Designing a nanobody against a Pseudomonas MBG domain-containing protein

The target is an MBG domain-containing protein from Pseudomonas aeruginosa, possibly just one domain of it. The binding site is mostly loop, with a little strand and helix. The binder is a nanobody of 122 residues. All structures and binding changes here are computational predictions, unconfirmed by measurement.

Target sequence: VYGINQGGLGRISGNYDLDYKGNNLTINKALLNVIAEGKTKVYGDADPRLTYPVSGLRNGDSAGSILTGGLNRDAGENVGVYGINQGDLALNSGNYDLSYQGNNLTITKALLNVIADA

Starting nanobody: QVQLQESGGGLVQAGGSLRLSCAAAGRISSNGFMGWFRQAPGKEREFVGTMELSDGDTYYADSVKGRFIISRDNAKNTVYLQMNSLKPEDTAVYYCAATGDDDSPPGAFVYWGQGTQVTVSS

Here is the predicted structure of the unmutated complex.
């Protein structure tokens, strides 16, 4: 019995869970904006933890009471650019609409030192 | 509950330097983040840089990388933003922010200071 519980069921179907919960728009809802922060790492490093500012919370609500889950990113470890996605970040409240704007994880080249005998 | 207080803003000529401070009152989880955001007039608030509190690792927006340095004073629960080689484009209100406790979603910045104005004249 989780406050986020039924959000887990929605994860079976890509955007299914979010679309299903979004049908609660018969009441004026507050807009909660989430904009993913861009990240970089060097090839071979562990991923940085993903972060984002939260704005639009109404007085008395905490982010933990109205949001569940978290961001993820496109798979891959080669040098390149990977989308940071909403993942399973979802509302746990009928009083908000969620607006998500993504960003990128950029993986850059590592320095390889090659030393030749003189 | 965490309260954040910025200081150190002001007017500085382009090319100059300025150091902002953010003092935190209350407990921020050791696995959380503190960081800096800014908002220029008429623009959305944008990310500047953050520090992971567990190990001091820092992350910066491309626009400030190499010019801005985040550091901290372990004894004072204070995080700093050293801003070097300032440009008129750096003019903004600078906000200190922190992530929530274990009950908050991972990585969500939910505590905000009141902001401090930085003005860089050309």
């Amino acid at each position: 019995v989780y406050g986020i519980n039924q959000g887990g069921l929605g994860r079976i179907s890509g955007n299914y869970d979010l679309d299903y919960k979004g049908n609660n728009l018969t009441i004026n809802k507050a807009l909660l904006n989430v904009i993913a922060e861009g990240k970089t790492k060097v090839y071979g490093d562990a991923d940085p933890r993903l972060t984002y500012p939260v704005s639009g919370l109404r007085n008395g609500d905490s982010a933990g009471s109205i949001l569940t889950g978290g961001l993820n990113r496109d798979a891959g470890e080669n040098v390149g650019v990977y989308g940071i996605n909403q993942g399973d970040l979802a509302l746990n409240s009928g009083n908000y609409d969620l607006s998500y704007q993504g960003n990128n994880l950029t993986i850059t080249k590592a320095l390889l030192n090659v030393i030749a005998d003189a | 509950q965490v309260q954040l207080q910025e200081s150190g803003g002001g007017l500085v000529q382009a090319g100059g330097s300025l150091r902002l401070s953010c003092a935190a009152a209350g407990r921020i989880s050791s696995n959380g983040f503190m960081g800096w955001f800014r908002q220029a007039p008429g623009k959305e608030r944008e990310f500047v840089g953050t520090m992971e509190l567990s190990d001091g690792d820092t992350y910066y927006a491309d626009s400030v990388k190499g010019r801005f340095i985040i550091s901290r004073d372990n004894a004072k629960n204070t995080v700093y933003l050293q801003m070097n080689s300032l440009k008129p484009e750096d003019t903004a209100v600078y906000y200190c922010a922190a992530t929530g406790d274990d009950d908050s979603p991972p990585g969500a910045f939910v505590y905000w200071g009141q902001g401090t104005q930085v003005t860089v004249s050309s």

Numbering runs sequentially along each chain rather than by an antibody scheme. Target residues are labelled as such, and all others are the nanobody's. Each mutant is built from and compared with the working design, the best one so far.

Val110, in the CDR3 loop, lightly brushes target Val54 and Ala63. Does glutamine in place of Val110 improve affinity?

Result: No, predicted affinity drops, and the mutant has no reliable placement on the target. A longer, polar side chain may suit these small hydrophobic neighbours poorly. The starting nanobody remains the working design.

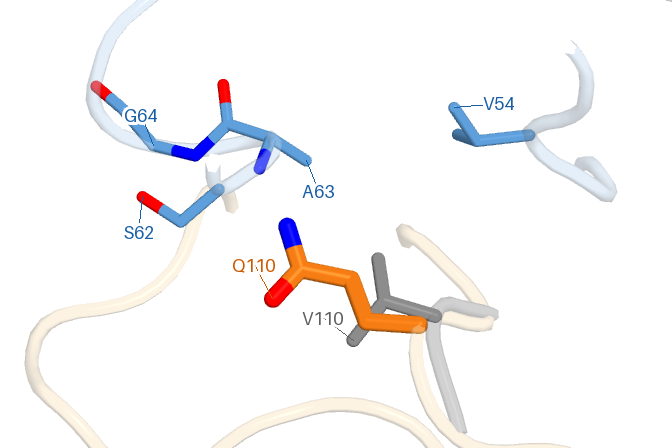
Glutamine (new, orange) in place of Val110 (old, gray) near target Val54 and Ala63 (blue), with the mutant laid onto the earlier pose. In every panel, a dashed line is a polar contact in that particular model; the text counts only contacts that most of the models share.

In CDR3, Pro106 grazes target Leu50, Tyr52 and Gly69. Phe109 rests against target Glu37 and Thr51, and its backbone hydrogen-bonds to the backbones of target Tyr52 and Val54. How does phenylalanine in place of Pro106, with tryptophan in place of Phe109, alter recognition?

Result: Predicted recognition worsens greatly, leaving no dependable pose. The added bulk may disturb the backbone pairing, but this mutant cannot tell us which change is responsible. Neither is kept.

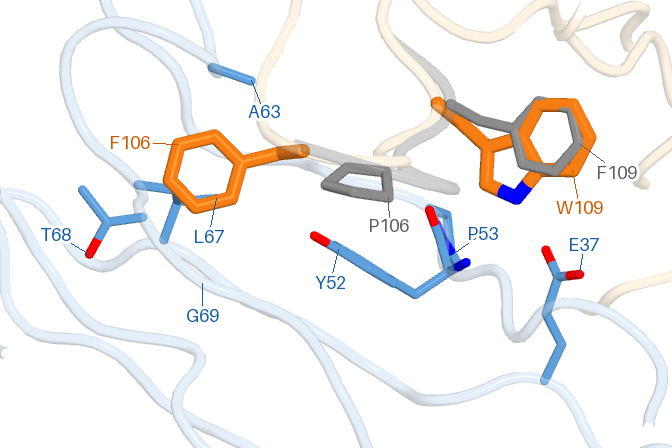
Phenylalanine at 106 and tryptophan at 109 near target Glu37, Tyr52 and Leu67, overlaid on the earlier pose.

Consider Phe109 alone, with its ring against target Glu37 and Thr51. Does arginine in place of Phe109 compromise binding?

Result: Yes, predicted binding is severely compromised, and how the mutant docks is uncertain. Arginine could in principle pair with target Glu37, but a flexible, charged chain is probably a poor substitute for a flat, hydrophobic ring. Phe109 stays.

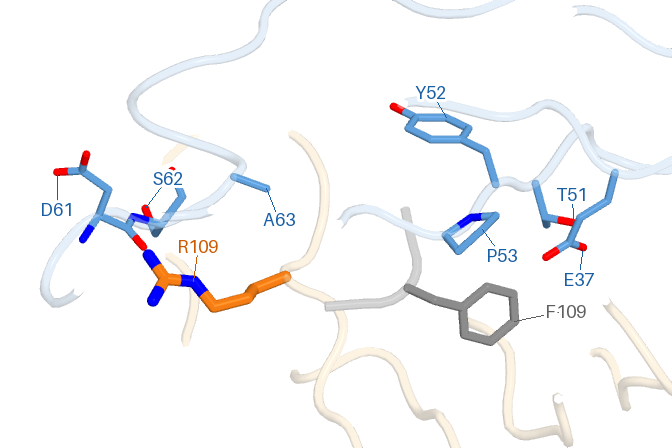
Arginine at 109 near target Glu37, Thr51 and Tyr52, overlaid on the earlier pose.

Glu52, in CDR2, lies against target Arg49 and forms a salt bridge with it. Gly107, in CDR3, makes a backbone hydrogen bond with the backbone of target Tyr52. Does leucine in place of Glu52, with valine in place of Gly107, raise, lower or preserve binding?

Result: The pair is predicted to lower it, and no clear pose emerges. Leucine cannot form a salt bridge, and valine restricts a backbone that glycine leaves flexible. Either could matter, and both are discarded.

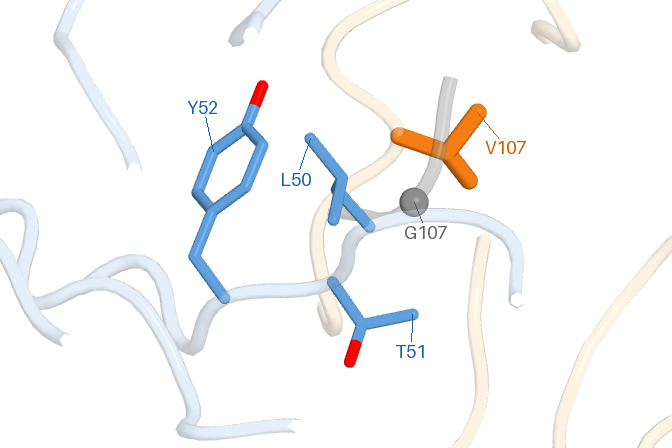
Valine at 107 near target Leu50, Thr51 and Tyr52, overlaid on the earlier pose.

Glu52 still pairs with target Arg49, while Ser104 in CDR3 just reaches target Gly64. Does lysine in place of Glu52, with aspartate in place of Ser104, improve affinity?

Result: No, computed affinity drops, with no trustworthy pose. Lysine would face a like charge on target Arg49, so repulsion is plausible, though the aspartate may contribute too. The working design stands.

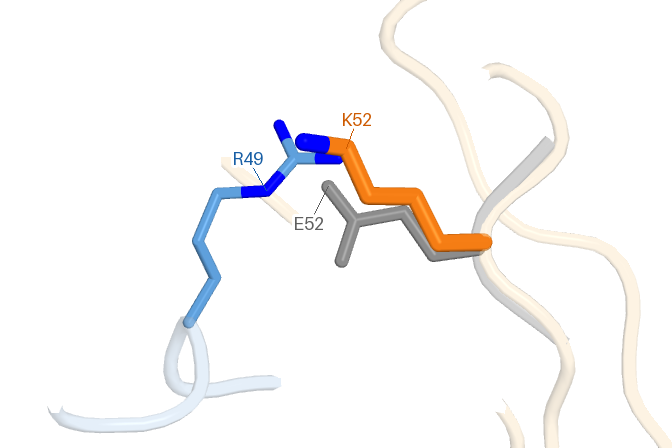
Lysine at 52 beside target Arg49, overlaid on the earlier pose.

Phe33, in CDR1, presses against target Arg49 and Thr51. How does tryptophan in place of Phe33 alter recognition?

Result: Modelled recognition worsens sharply, and the mutant cannot be placed with confidence. The likely reading is that there is too little room for a larger ring. The change is dropped.

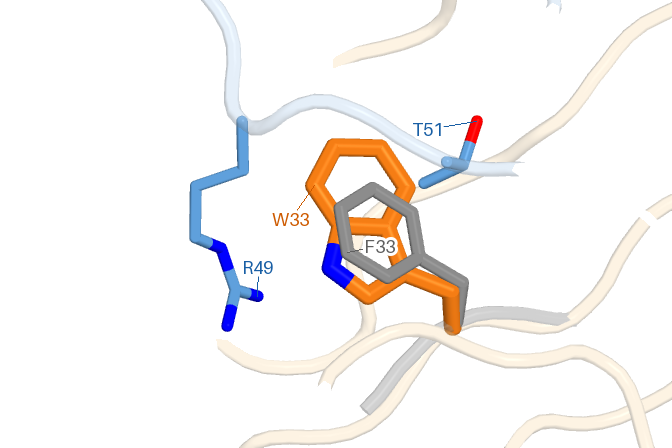
Tryptophan at 33 beside target Arg49 and Thr51, overlaid on the earlier pose.

Pro105, in CDR3, nestles against target Ala63, Gly64 and Leu67, and Val110 skims target Val54 and Ala63. Does histidine in place of Pro105, with proline in place of Val110, compromise binding?

Result: Yes, predicted binding is compromised, and the pose is in doubt. Removing one proline and adding another could reshape the loop, and histidine may fit the nonpolar patch poorly. The effects cannot be separated, and neither change is kept.

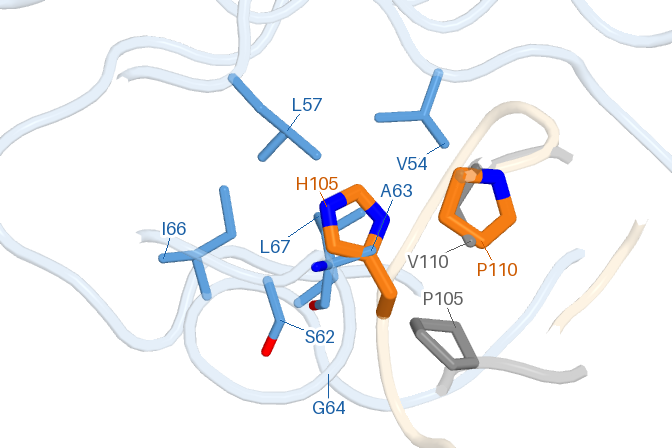
Histidine at 105 and proline at 110 near target Val54, Ala63 and Leu67, overlaid on the earlier pose.

Asn31, in CDR1, has a backbone hydrogen bond to target Arg49, and Pro105 sits on the patch around target Ala63. Does arginine in place of Asn31, with alanine in place of Pro105, raise, lower or preserve binding?

Result: It lowers predicted binding, again without a reliable pose. Arginine brings positive charge near target Arg49, while alanine gives up proline's rigidity and some surface. Either might be the cause, and both are set aside.

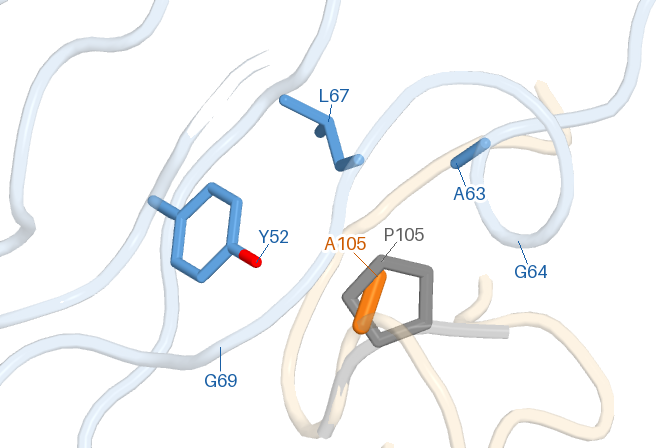
Alanine at 105 near target Ala63, Gly64 and Leu67.

Return to Phe109, whose ring meets target Glu37 and Thr51 while its backbone pairs with the target's. Does glycine in place of Phe109 improve affinity?

Result: No, predicted affinity drops steeply, and no convincing complex forms in the model. Glycine can still make backbone hydrogen bonds, so the ring probably supplies needed packing or steadies the loop. Phe109 is retained.

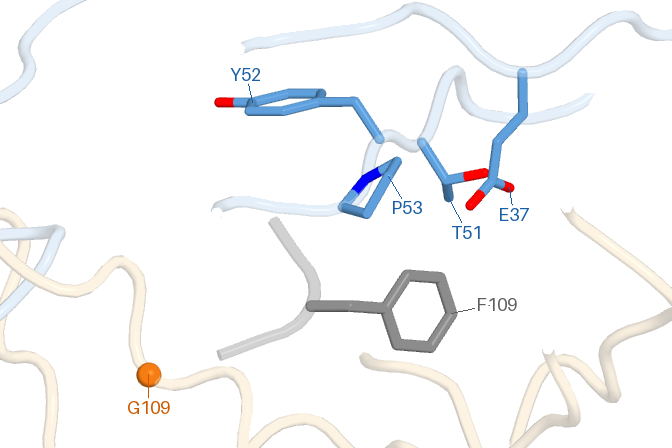
Glycine at 109 near target Glu37, Thr51 and Pro53, overlaid on the earlier pose.

How does tryptophan in place of Phe109, this time alone against target Glu37 and Thr51, alter recognition?

Result: Computed recognition worsens greatly, with no secure pose. Tryptophan alone could therefore account for the earlier loss alongside phenylalanine at 106. Taken with arginine and glycine, it suggests that this position needs phenylalanine's particular size and shape. The working design is unchanged.

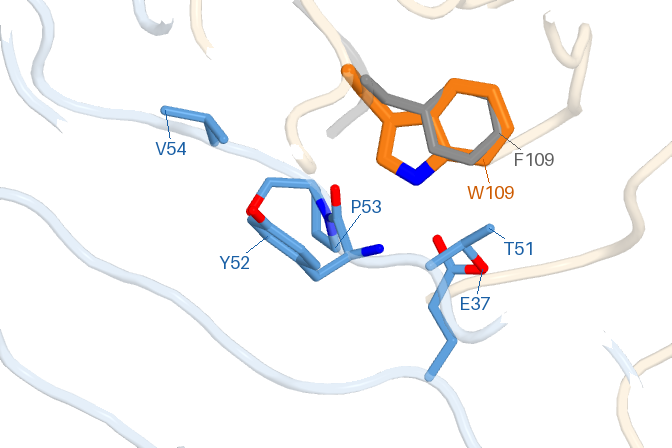
Tryptophan at 109 near target Glu37, Thr51 and Val54, overlaid on the earlier pose.

Tyr59, in CDR2, leans on target Pro48. Does asparagine in place of Tyr59 compromise binding?

Result: It doesn't; it is predicted to strengthen it. Asn59 only lightly touches target Gly38 and Lys39, but Phe109 gains packing against target Tyr52. The smaller side chain may let the nanobody settle more comfortably, since its own contacts explain little. This mutant becomes the working design.

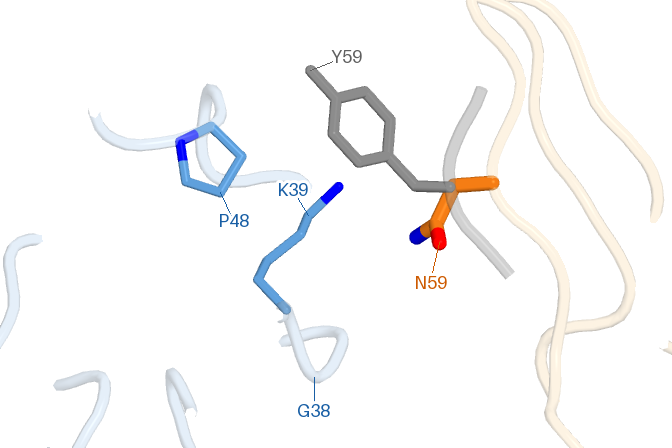
Asparagine in place of Tyr59 near target Gly38, Lys39 and Pro48.

In this design, Pro106 and Gly107 both hydrogen-bond through their backbones to target Tyr52. Does valine in place of Pro106, with proline in place of Gly107, raise, lower or preserve binding?

Result: The pair lowers modelled binding, and the pose changes. Val106 lies against target Tyr52 and Ala63, while Pro107 meets target Pro53 and bonds backbone to backbone with target Val54. The loop seems to pair less favorably in this arrangement, though neither change can be singled out. Both are discarded.

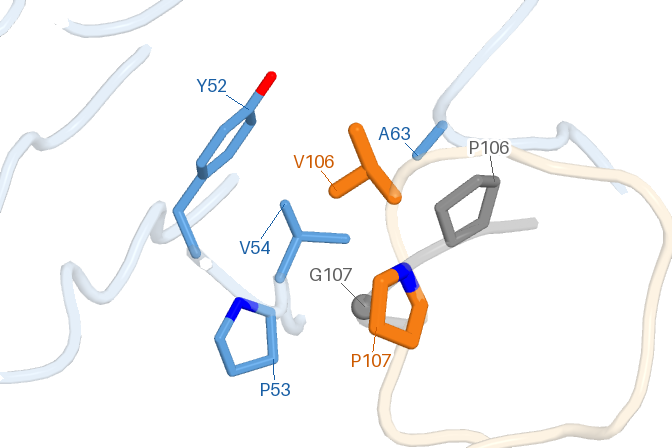
Valine at 106 and proline at 107 near target Tyr52, Pro53, Val54 and Ala63, with the earlier binder laid onto the new pose.

Phe33 covers target Arg49 and Thr51, and Glu52 lies along that arginine, forming its salt bridge. Does valine in place of Phe33, with aspartate in place of Glu52, improve affinity?

Result: Yes, predicted affinity improves greatly. Val33 touches the same target residues, and Asp52 keeps the salt bridge. Nearby, Thr50 gains a hydrogen bond to target Lys39, while Asn59 now rests against that lysine and hydrogen-bonds to the backbone of target Thr40. Shorter side chains may let CDR2 approach more closely, which would fit the loss with tryptophan at 33. The credit belongs to the pair, and both changes join the working design.

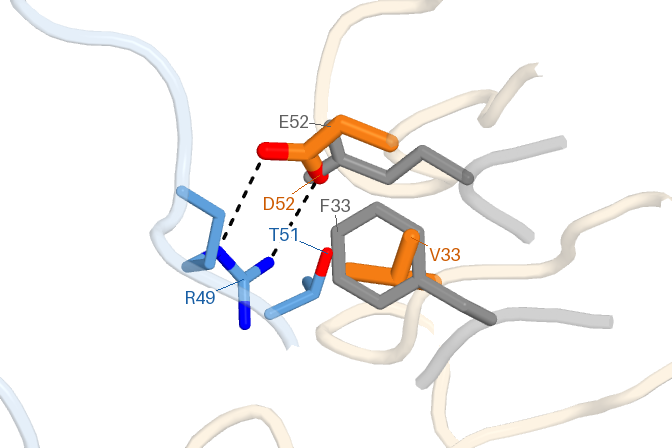
Valine at 33 and aspartate at 52 beside target Arg49 and Thr51.

Pro106 now makes only glancing contact with target Tyr52 and Gly69. How does arginine in place of Pro106 alter recognition?

Result: Predicted recognition is essentially unchanged. Arg106 forms a salt bridge with target Asp88, lies against target Gly70, and hydrogen-bonds through its backbone to target Tyr52 and Gly69. Pro105 trades contact with target Gly64 for target Thr68, and Phe109 loses its backbone bond to target Val54. Gains and losses may cancel, and Pro106 stays.

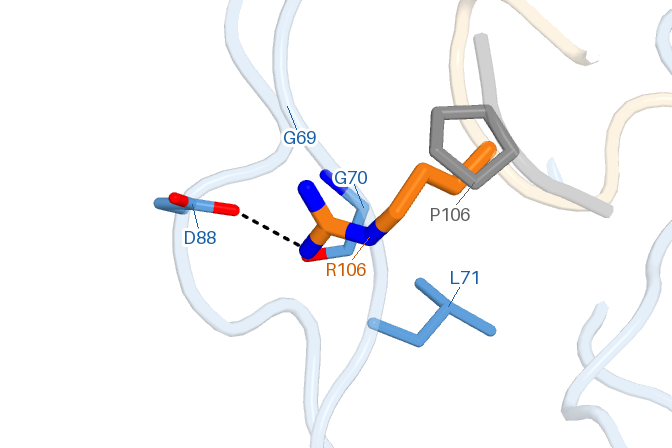
Arginine at 106 near target Gly69, Gly70 and Asp88.

Ser54, in CDR2, only just reaches target Arg49. Does aspartate in place of Ser54 compromise binding?

Result: It doesn't; computed binding strengthens. Asp54 takes over the salt bridge with target Arg49, and Asp52 instead hydrogen-bonds to that arginine's backbone. Holding it by both side chain and backbone probably explains the gain. The working design takes on Asp54.

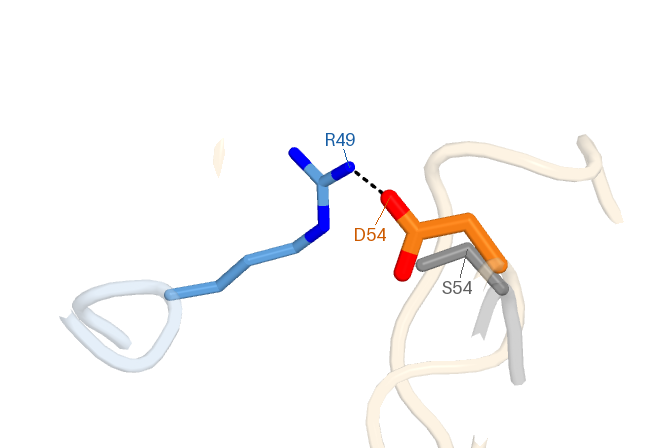
Aspartate in place of Ser54 beside target Arg49.

Asn59 rests on target Lys39 and hydrogen-bonds to the backbone of target Thr40. Does aspartate in place of Asn59 raise, lower or preserve binding?

Result: It is predicted to lower it. Asp59 keeps those interactions and adds packing against target Thr40, so the contacts do not explain the loss. No salt bridge with target Lys39 appears, and partly burying an unpaired charge may be costly. Asn59 stays.

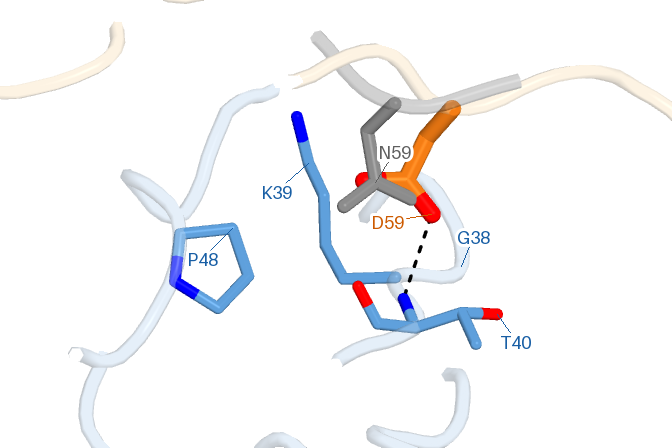
Aspartate at 59 near target Lys39 and Thr40.

Pro106 still grazes target Tyr52 and Gly69. With Asp54 now present, does arginine in place of Pro106 improve affinity?

Result: No, predicted affinity is steady. Arg106 again reaches target Asp88 and Gly70, with backbone bonds to target Tyr52 and Gly69. An exposed salt bridge often adds little, and losing proline's rigidity may offset the rest. The change is not adopted.

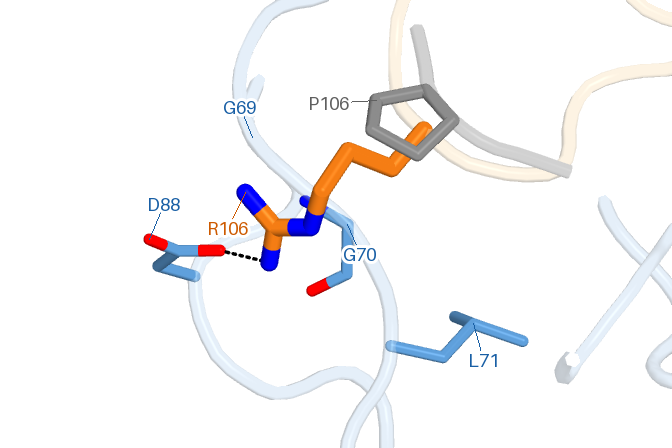
Arginine in place of Pro106 near target Gly69, Gly70 and Asp88.

The best design overall carries Val33, Asp52, Asp54 and Asn59, with CDR3 unaltered. It is predicted to bind far better than the starting nanobody, and its interface is modelled with confidence.

Final nanobody: QVQLQESGGGLVQAGGSLRLSCAAAGRISSNGVMGWFRQAPGKEREFVGTMDLDDGDTNYADSVKGRFIISRDNAKNTVYLQMNSLKPEDTAVYYCAATGDDDSPPGAFVYWGQGTQVTVSS

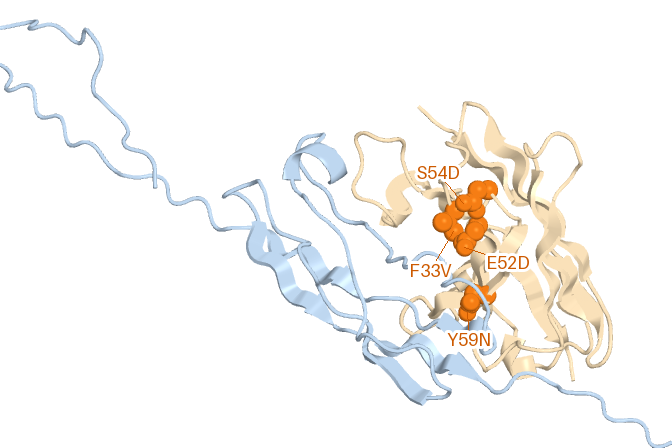
The whole final complex, with the target pale blue, the nanobody pale orange and the side chains that differ from the start as orange spheres.

What does this target want from a binder? The predictions favor a CDR3 that pairs backbone to backbone with target Tyr52 and Val54, using glycine at 107 and phenylalanine at 109. Nonpolar residues support it: Pro105 on target Ala63 and Leu67, Ala108 on target Tyr52, and Val110 on target Val54. In the framework, aromatic Phe37, Phe47 and Trp112 cover target Glu37 and Pro53.

Around target Arg49, the predictions favor compact side chains, with valine at 33 and aspartates at 52 and 54, alongside the backbone bond from Asn31. At target Lys39 and Thr40, they favor small, neutral hydrogen-bonding partners, namely Thr50 and Asn59.

They argue against tryptophan at 33, aspartate at 59, glutamine at 110, and arginine, glycine or tryptophan at 109. Positive charge near target Arg49 and moving prolines within CDR3 also look unfavorable, though that evidence comes from paired changes. Extra contacts alone are not enough, since arginine at 106 reaches target Asp88 with no predicted gain in binding.